# Mutating a minibinder against an Actinomycetota protein

The target was a pyridoxamine 5'-phosphate oxidase N-terminal domain-containing protein from an Actinomycetota bacterium.

Target sequence: MNLLDFASKEYVILTTYKRDGTPIPTVVWIAQHENYLVVTTSNNAGKVKRIRNNSEVTLCETNRSGTERLTEEFVAQGYEVLDEKEKLSGVSAIRSKYGAVGKAMTQGPMDNRSILKITELTE

Starting 68-residue minibinder: QLLIDLEKLSDKQIERVIDYIMFYLKQFPPFKDEIDYRKKYFLKLDKKTLFEVLEQIGGIDFIPFIIQ

Backbone model:
Amino acid sequence: MNLLDFASKEYVILTTYKRDGTPIPTVVWIAQHENYLVVTTSNNAGKVKRIRNNSEVTLCETNRSGTERLTEEFVAQGYEVLDEKEKLSGVSAIRSKYGAVGKAMTQGPMDNRSILKITELTE
Amino acid sequence: QLLIDLEKLSDKQIERVIDYIMFYLKQFPPFKDEIDYRKKYFLKLDKKTLFEVLEQIGGIDFIPFIIQ
Repeated sequence: MNLLDFASKEYVILTTYKRDGTPIPTVVWIAQHENYLVVTTSNNAGKVKRIRNNSEVTLCETNRSGTERLTEEFVAQGYEVLDEKEKLSGVSAIRSKYGAVGKAMTQGPMDNRSILKITELTE
Repeated sequence: QLLIDLEKLSDKQIERVIDYIMFYLKQFPPFKDEIDYRKKYFLKLDKKTLFEVLEQIGGIDFIPFIIQ
């Protein structure tokens, strides 16, 4: 399974890590933009703070309620997108994938929204 | 299939549709962290988009119940 195989998954568990290594799983929407994946979340969400400290993440497909792990865990890297044009491109990718619900959930000023870029691990 | 004239719904009826959508979406993990911040933006959606959301989540048949 490759990183971009997750672009077709409706729900993904994104696991981020505390400083002490504690894994914190959260269910996210995910979409492809260019050669990487994007995740949108609140700008004050814990996953954003954790990624700033530790860029290692894992991905796993899940069901809508987040109760089943449907794929092997895939280790990747996550980065906060800071450029406003790149954030808007990421929001567009989410809207294209998730339709009217995607549009409704991504309305409002970009100041309140973080976009995470998920890339392959570099060796 | 119910035919509802979207142009004739009152502002209060529209707000009830929004409350239903938010309640439905809040039941699922991807939306829990953000849905409470979103009501003010849902109130600004045009009616067409709002009902497309309702259709996407399977709520169209419940409109008479929602808006009473």

The target site included a largely nonpolar patch around Y11, V27 and W29, a helical stretch bearing V101, A104 and M105, and the following loop, Q107 to P109. Target T41, S42, R64 and R113 offered polar partners. The binder laid its loop residues 28 to 31 on the patch, while its second and third helices met the helical stretch.

All structures and binding outcomes described here were computed, and none was measured. Each candidate was compared with its parent, the best design up to that point. Mutations always refer to the binder, and target residues are marked as such.

## Y24→D, P29→V, Y41→R

This candidate was predicted to bind worse, so the starting design remained the parent. There, Y24 hydrogen-bonded to target R64, P29 rested on target V27 and S65, and Y41 lay along target Q107 to P109. The candidate could not be placed reliably, leaving its contacts unknown.

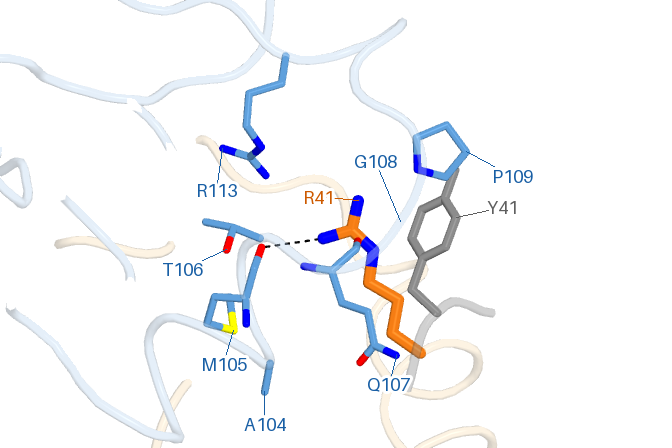
Y41→R near target Q107, G108 and P109, with the old side chain gray, the new one orange and target residues blue. In every panel, a dashed line is a polar contact in that particular model; the discussion ignores those that don't recur across predictions.

## P30→A, F31→L, K44→E

The modelled interaction got much stronger, and all three mutations were carried forward. In the binder loop, A30 kept proline's contacts with target Y11 and V27 but exchanged target W29 for V28. L31 stayed on target W29 and M105 while leaving V101. Position 44 had no lasting contact before or after, and T49 gained a hydrogen bond to target K103. Smaller loop residues may have fitted the patch better, though no mutation was tested alone.

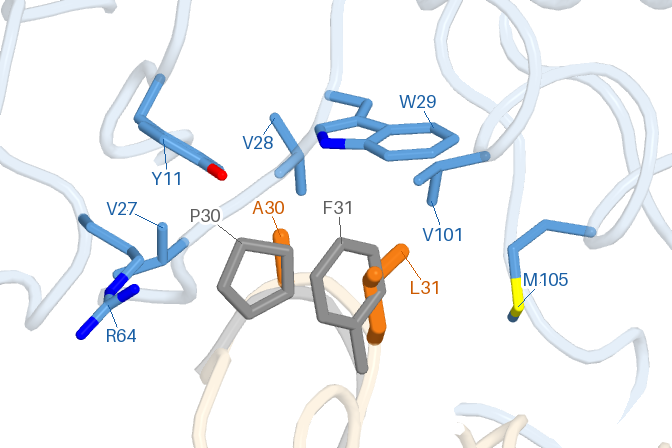
P30→A and F31→L beside target Y11, V27, V28, W29 and M105.

## M22→A, F28→I, R38→Q, L43→K

Together these were predicted to be helpful, and the candidate became the parent. In the second helix, R38 had sat near target R113, another positive charge. Neutral Q38 plausibly relieved that repulsion, and it hydrogen-bonded to the target backbone at A104 as well as Q107. I28 reached target Y11 in addition to R64, while positions 22 and 43 stayed off the interface. E34 traded its salt bridge with target R113 for a hydrogen bond to target S42.

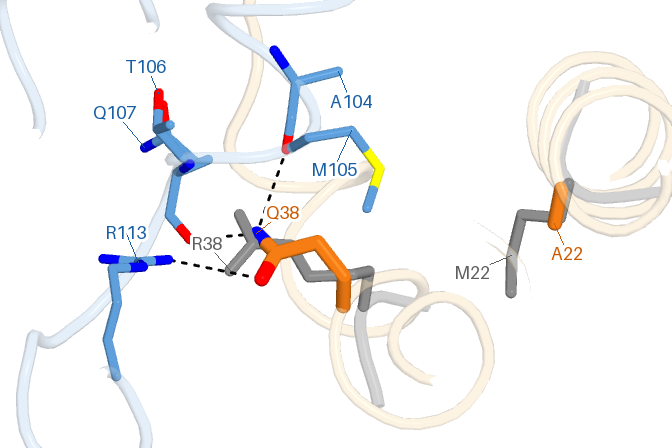
R38→Q and M22→A, shown with target A104, Q107 and R113.

## F23→E, F51→R, I63→L

This set was expected to enhance affinity and was kept in the new parent. The positions lay in the first, third and fourth helices, and none touched the target consistently in either design, so the contacts did not explain the gain.

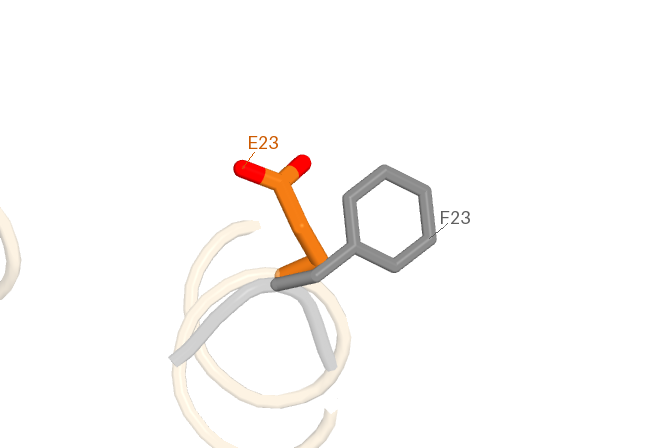
F23→E, with no target residue near enough to draw.

## A30→H, Q38→L, Y41→F, E52→L

By the model, this candidate was far less likely to bind, and it was discarded. No dependable placement emerged. Leucine could not have made Q38's side-chain hydrogen bonds, and histidine may have crowded the patch where A30 sat.

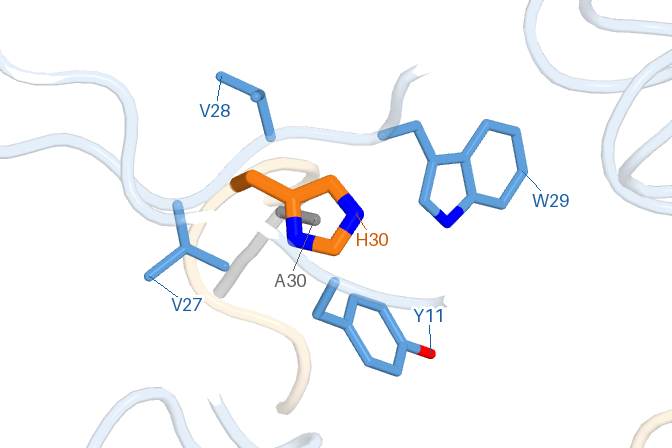
A30→H overlaid on the parent's pose, near target Y11, V27, V28 and W29.

## Y24→F, I28→F, Q38→L, L45→I

Predicted binding fell sharply, and the parent stayed. Lacking a hydroxyl, F24 lost the hydrogen bond to target R64, and F28 no longer reached target Y11. L38 still lay against target A104 and M105 but could not hydrogen-bond to the backbone, while I45 kept its predecessor's partners. The missing polar contacts were a likely cost.

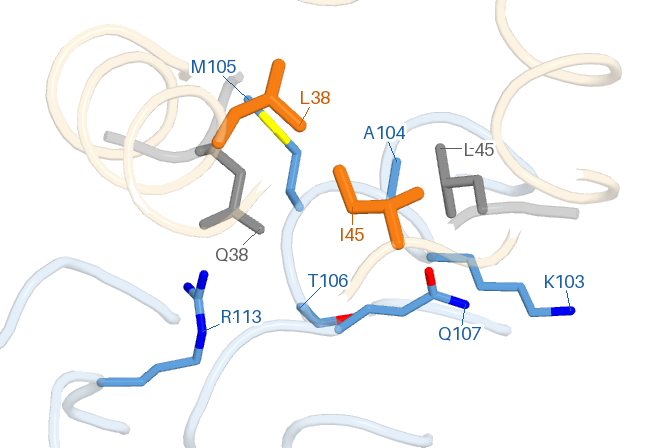
Q38→L and L45→I beside target A104, M105 and Q107.

## A30→D, Y41→F, F42→V

These mutations were predicted to be very harmful and were dropped. D30 gave up alanine's contacts for target T26 and a salt bridge with target K47. F41 kept tyrosine's partners, but the shorter V42 lost target M105. A new charge pair apparently could not offset the disturbed packing.

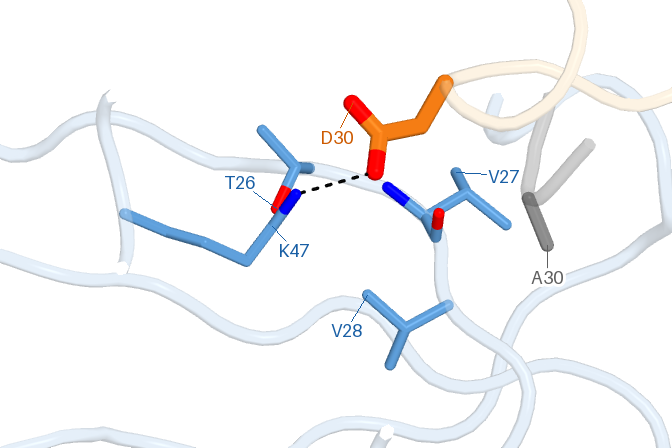
A30→D near target T26 and K47, with the parent overlaid on the new pose.

## A30→Y, E34→Q, Q56→D

The modelled interaction got much weaker, leaving the parent in place. Y30 touched target W29 instead of V28, and Q34 lost glutamate's hydrogen bonds to target T41 and S42. In the third helix, Q56 had hydrogen-bonded to the target backbone at Y98, A100 and V101. The shorter D56, with no side-chain donor, only grazed that stretch.

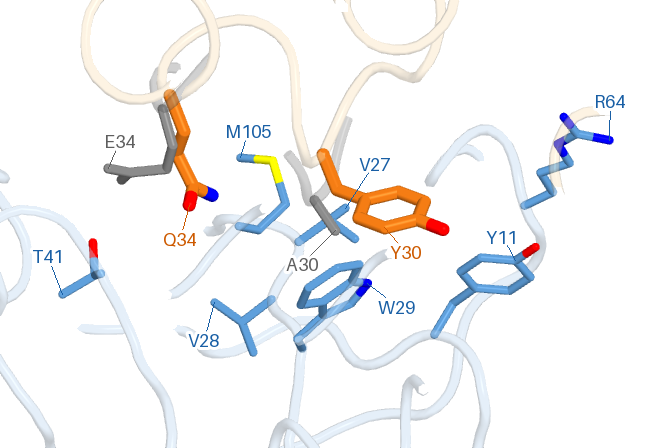
A30→Y and E34→Q with target Y11, W29, T41 and M105.

## Y24→F, E34→K, F42→Q

This combination was expected to reduce affinity greatly and was rejected. The binder shifted, and charge-reversed K34 no longer hydrogen-bonded to target T41 or S42. Polar Q42 lost phenylalanine's hold on target A104 and M105, while F24 scarcely reached target R64.

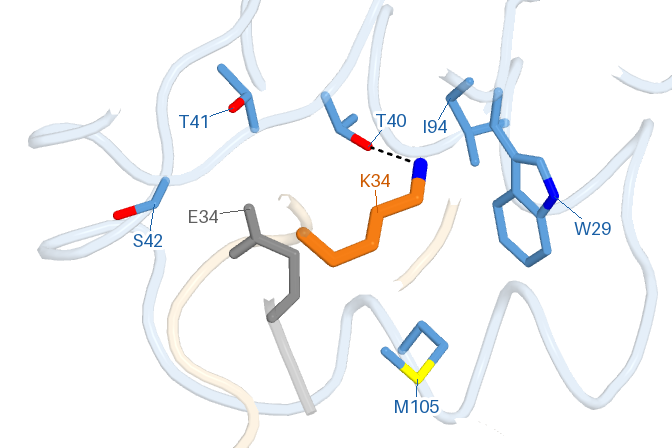
E34→K near target T40, T41, S42 and M105.

## L31→F, F42→H, L45→I

The candidate was predicted to bind much worse and was set aside. F31 and I45 retained the parent's partners. H42 hydrogen-bonded to the backbone of target A104 but left target M105, and Q38 lost its own bond to that alanine. A polar ring seemed a poor substitute for phenylalanine here.

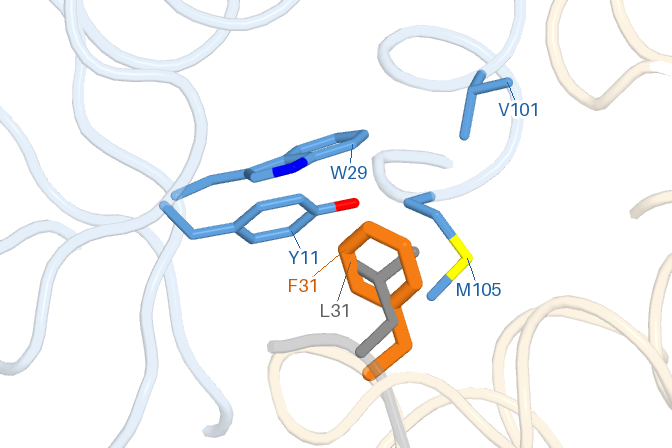
L31→F beside target W29 and M105.

## Y24→H, E34→V, F42→E

A large loss of affinity was predicted, so the parent was retained. In a shifted pose, H24 only brushed target R64, and V34 leaned on target M105 instead of bonding to T41 and S42. E42 made no lasting contact, as might be expected of a charge facing nonpolar side chains.

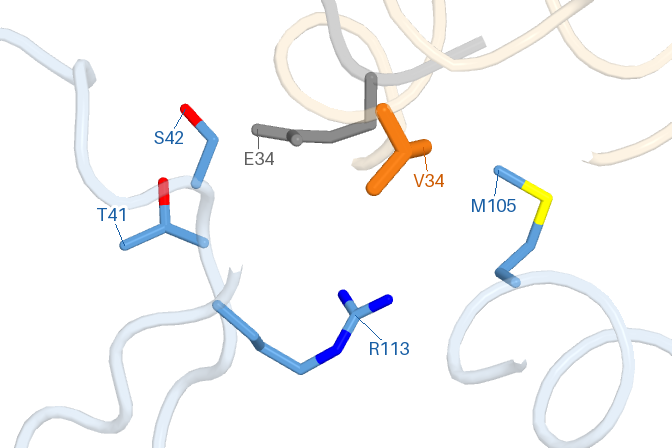
E34→V near target T41, S42 and M105.

## L31→M, E34→K, F42→D, L45→N

The model rated this candidate far less likely to bind, and it went no further. Its placement was too uncertain to read contacts from. Making positions 42 and 45 polar probably removed nonpolar cover from target A104, alongside the charge reversal at 34.

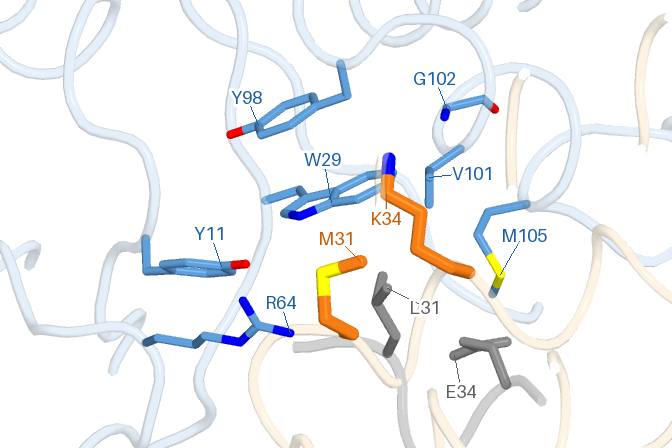
L31→M and E34→K overlaid on the parent's pose, with target W29, V101 and M105.

## I28→V, A30→L, E34→A, Y41→Q

These changes were predicted to be harmful and were not kept. L30 exchanged target V28 for W29. Each shortened side chain gave something up: V28 of the binder lost target Y11, A34 lost the hydrogen bonds to target T41 and S42, and Q41 lost target P109.

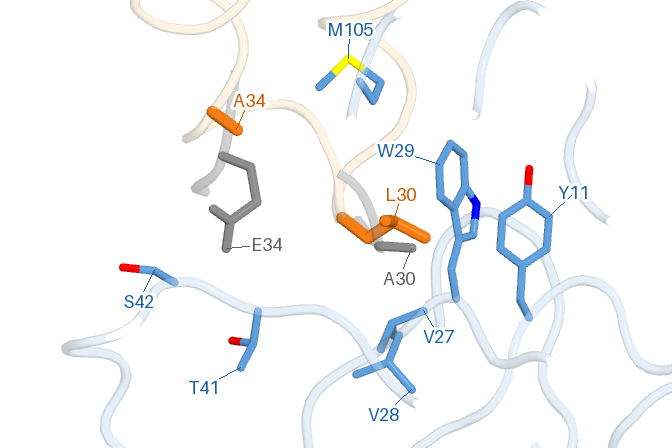
A30→L and E34→A with target V27, W29, T41 and S42.

## L31→F, E34→D, L45→M

The modelled interaction got weaker, and the parent stood. F31 and M45 met the same target residues as before, although F42 slipped off target M105. D34 preserved the negative charge but lost the hydrogen bonds, suggesting that glutamate's extra reach mattered.

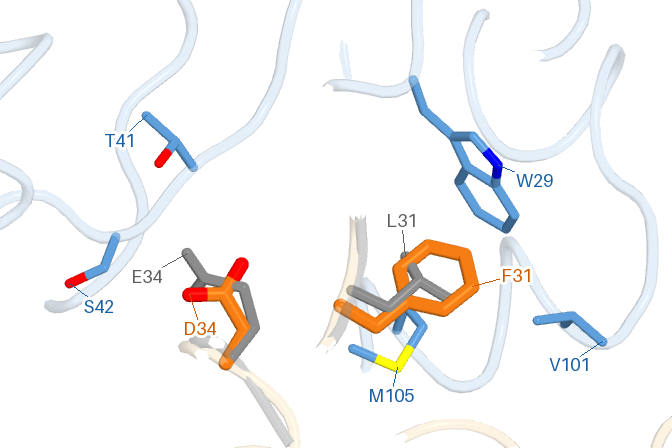
L31→F and E34→D with target W29, T41, S42 and M105.

## L25→D, Q38→I, Y41→S, V53→Y

This candidate was predicted to bind far worse and was dropped. It had no trustworthy pose. In the parent, L25 and V53 both pressed against target V101, where a charge or a bulky ring may have fitted poorly. Isoleucine also lacked Q38's hydrogen-bonding amide.

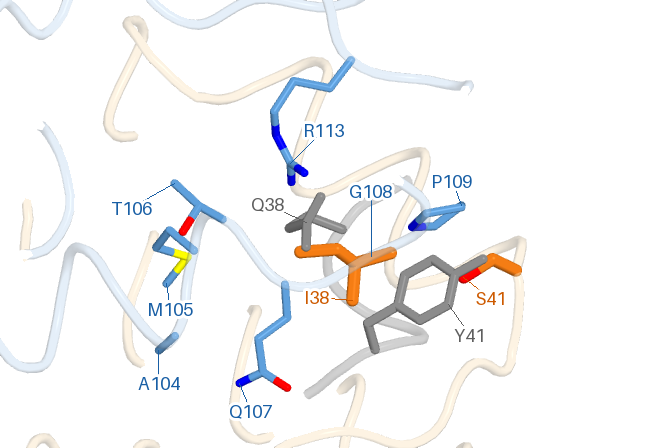
Q38→I and Y41→S near target A104, Q107 and P109.

## A30→I, Y37→E, F42→L, E44→Q

Expected affinity fell steeply, so the parent was unchanged. I30 added target W29 to alanine's partners, but E37 lost target N112 and L42 lost target M105. Q38 also lost its bond to target A104. Nonpolar character alone may not have sufficed at position 42.

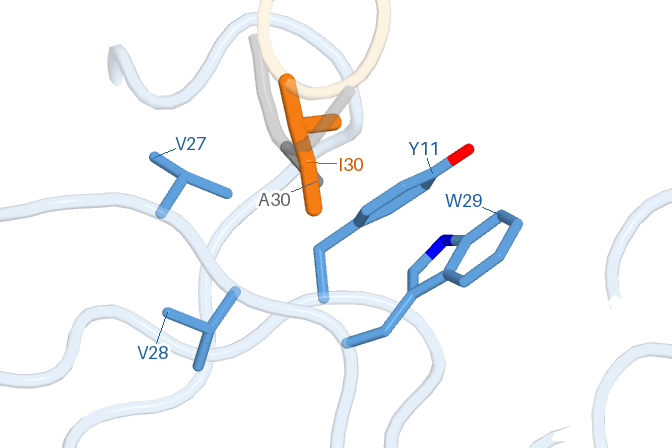
A30→I beside target Y11, V27, V28 and W29.

## L3→K, A30→N, E44→K

The trio was predicted to be strongly harmful and was rejected. Position 3 lay off the interface, and E44 had only grazed target Q107. N30 kept alanine's partners, so the contacts explained little, though burying a polar amide in that patch may have been costly.

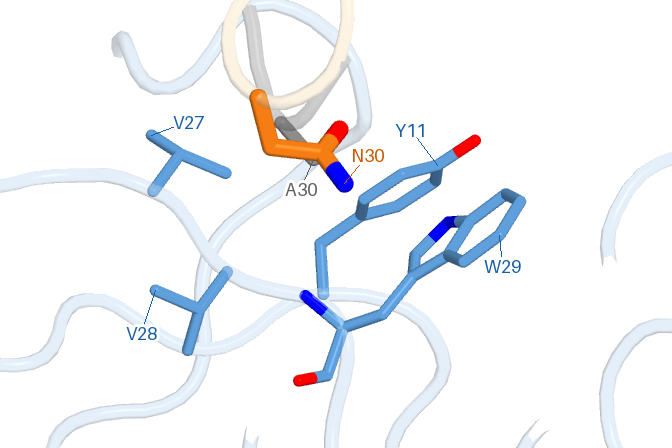
A30→N beside target Y11, V27, V28 and W29.

## The resulting design and what the predictions favor

The best design came from the fourth candidate and was predicted to bind far better than the start, with a confidently modelled interface. It carried M22→A, F23→E, F28→I, P30→A, F31→L, R38→Q, L43→K, K44→E, F51→R and I63→L.

Final sequence: QLLIDLEKLSDKQIERVIDYIAEYLKQIPALKDEIDYQKKYFKELDKKTLREVLEQIGGIDFLPFIIQ

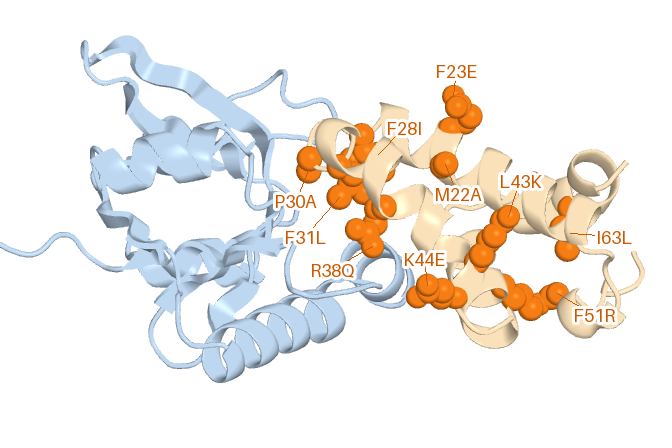
The final complex, with the target pale blue, the binder pale orange and side chains that differ from the start as orange spheres.

Because mutations came in groups, preferences at single positions are inferences. The predictions favor a compact nonpolar binder loop against target Y11 and V27 to W29, with isoleucine at 28, proline at 29, alanine at 30 and leucine at 31. Over the target helix they favor phenylalanine at 42, spanning target A104 and M105, supported by binder L25, L45 and V53, with Y41 on the following target loop.

Around this packing, they favor hydrogen-bonding side chains of suitable length: Y24 for target R64, E34 for target T41 and S42, and Q38 and Q56 for the target backbone. They argue against larger or polar residues at 30, shortening or reversing the charge at 34, positive or purely nonpolar residues at 38, and smaller or polar replacements at 42.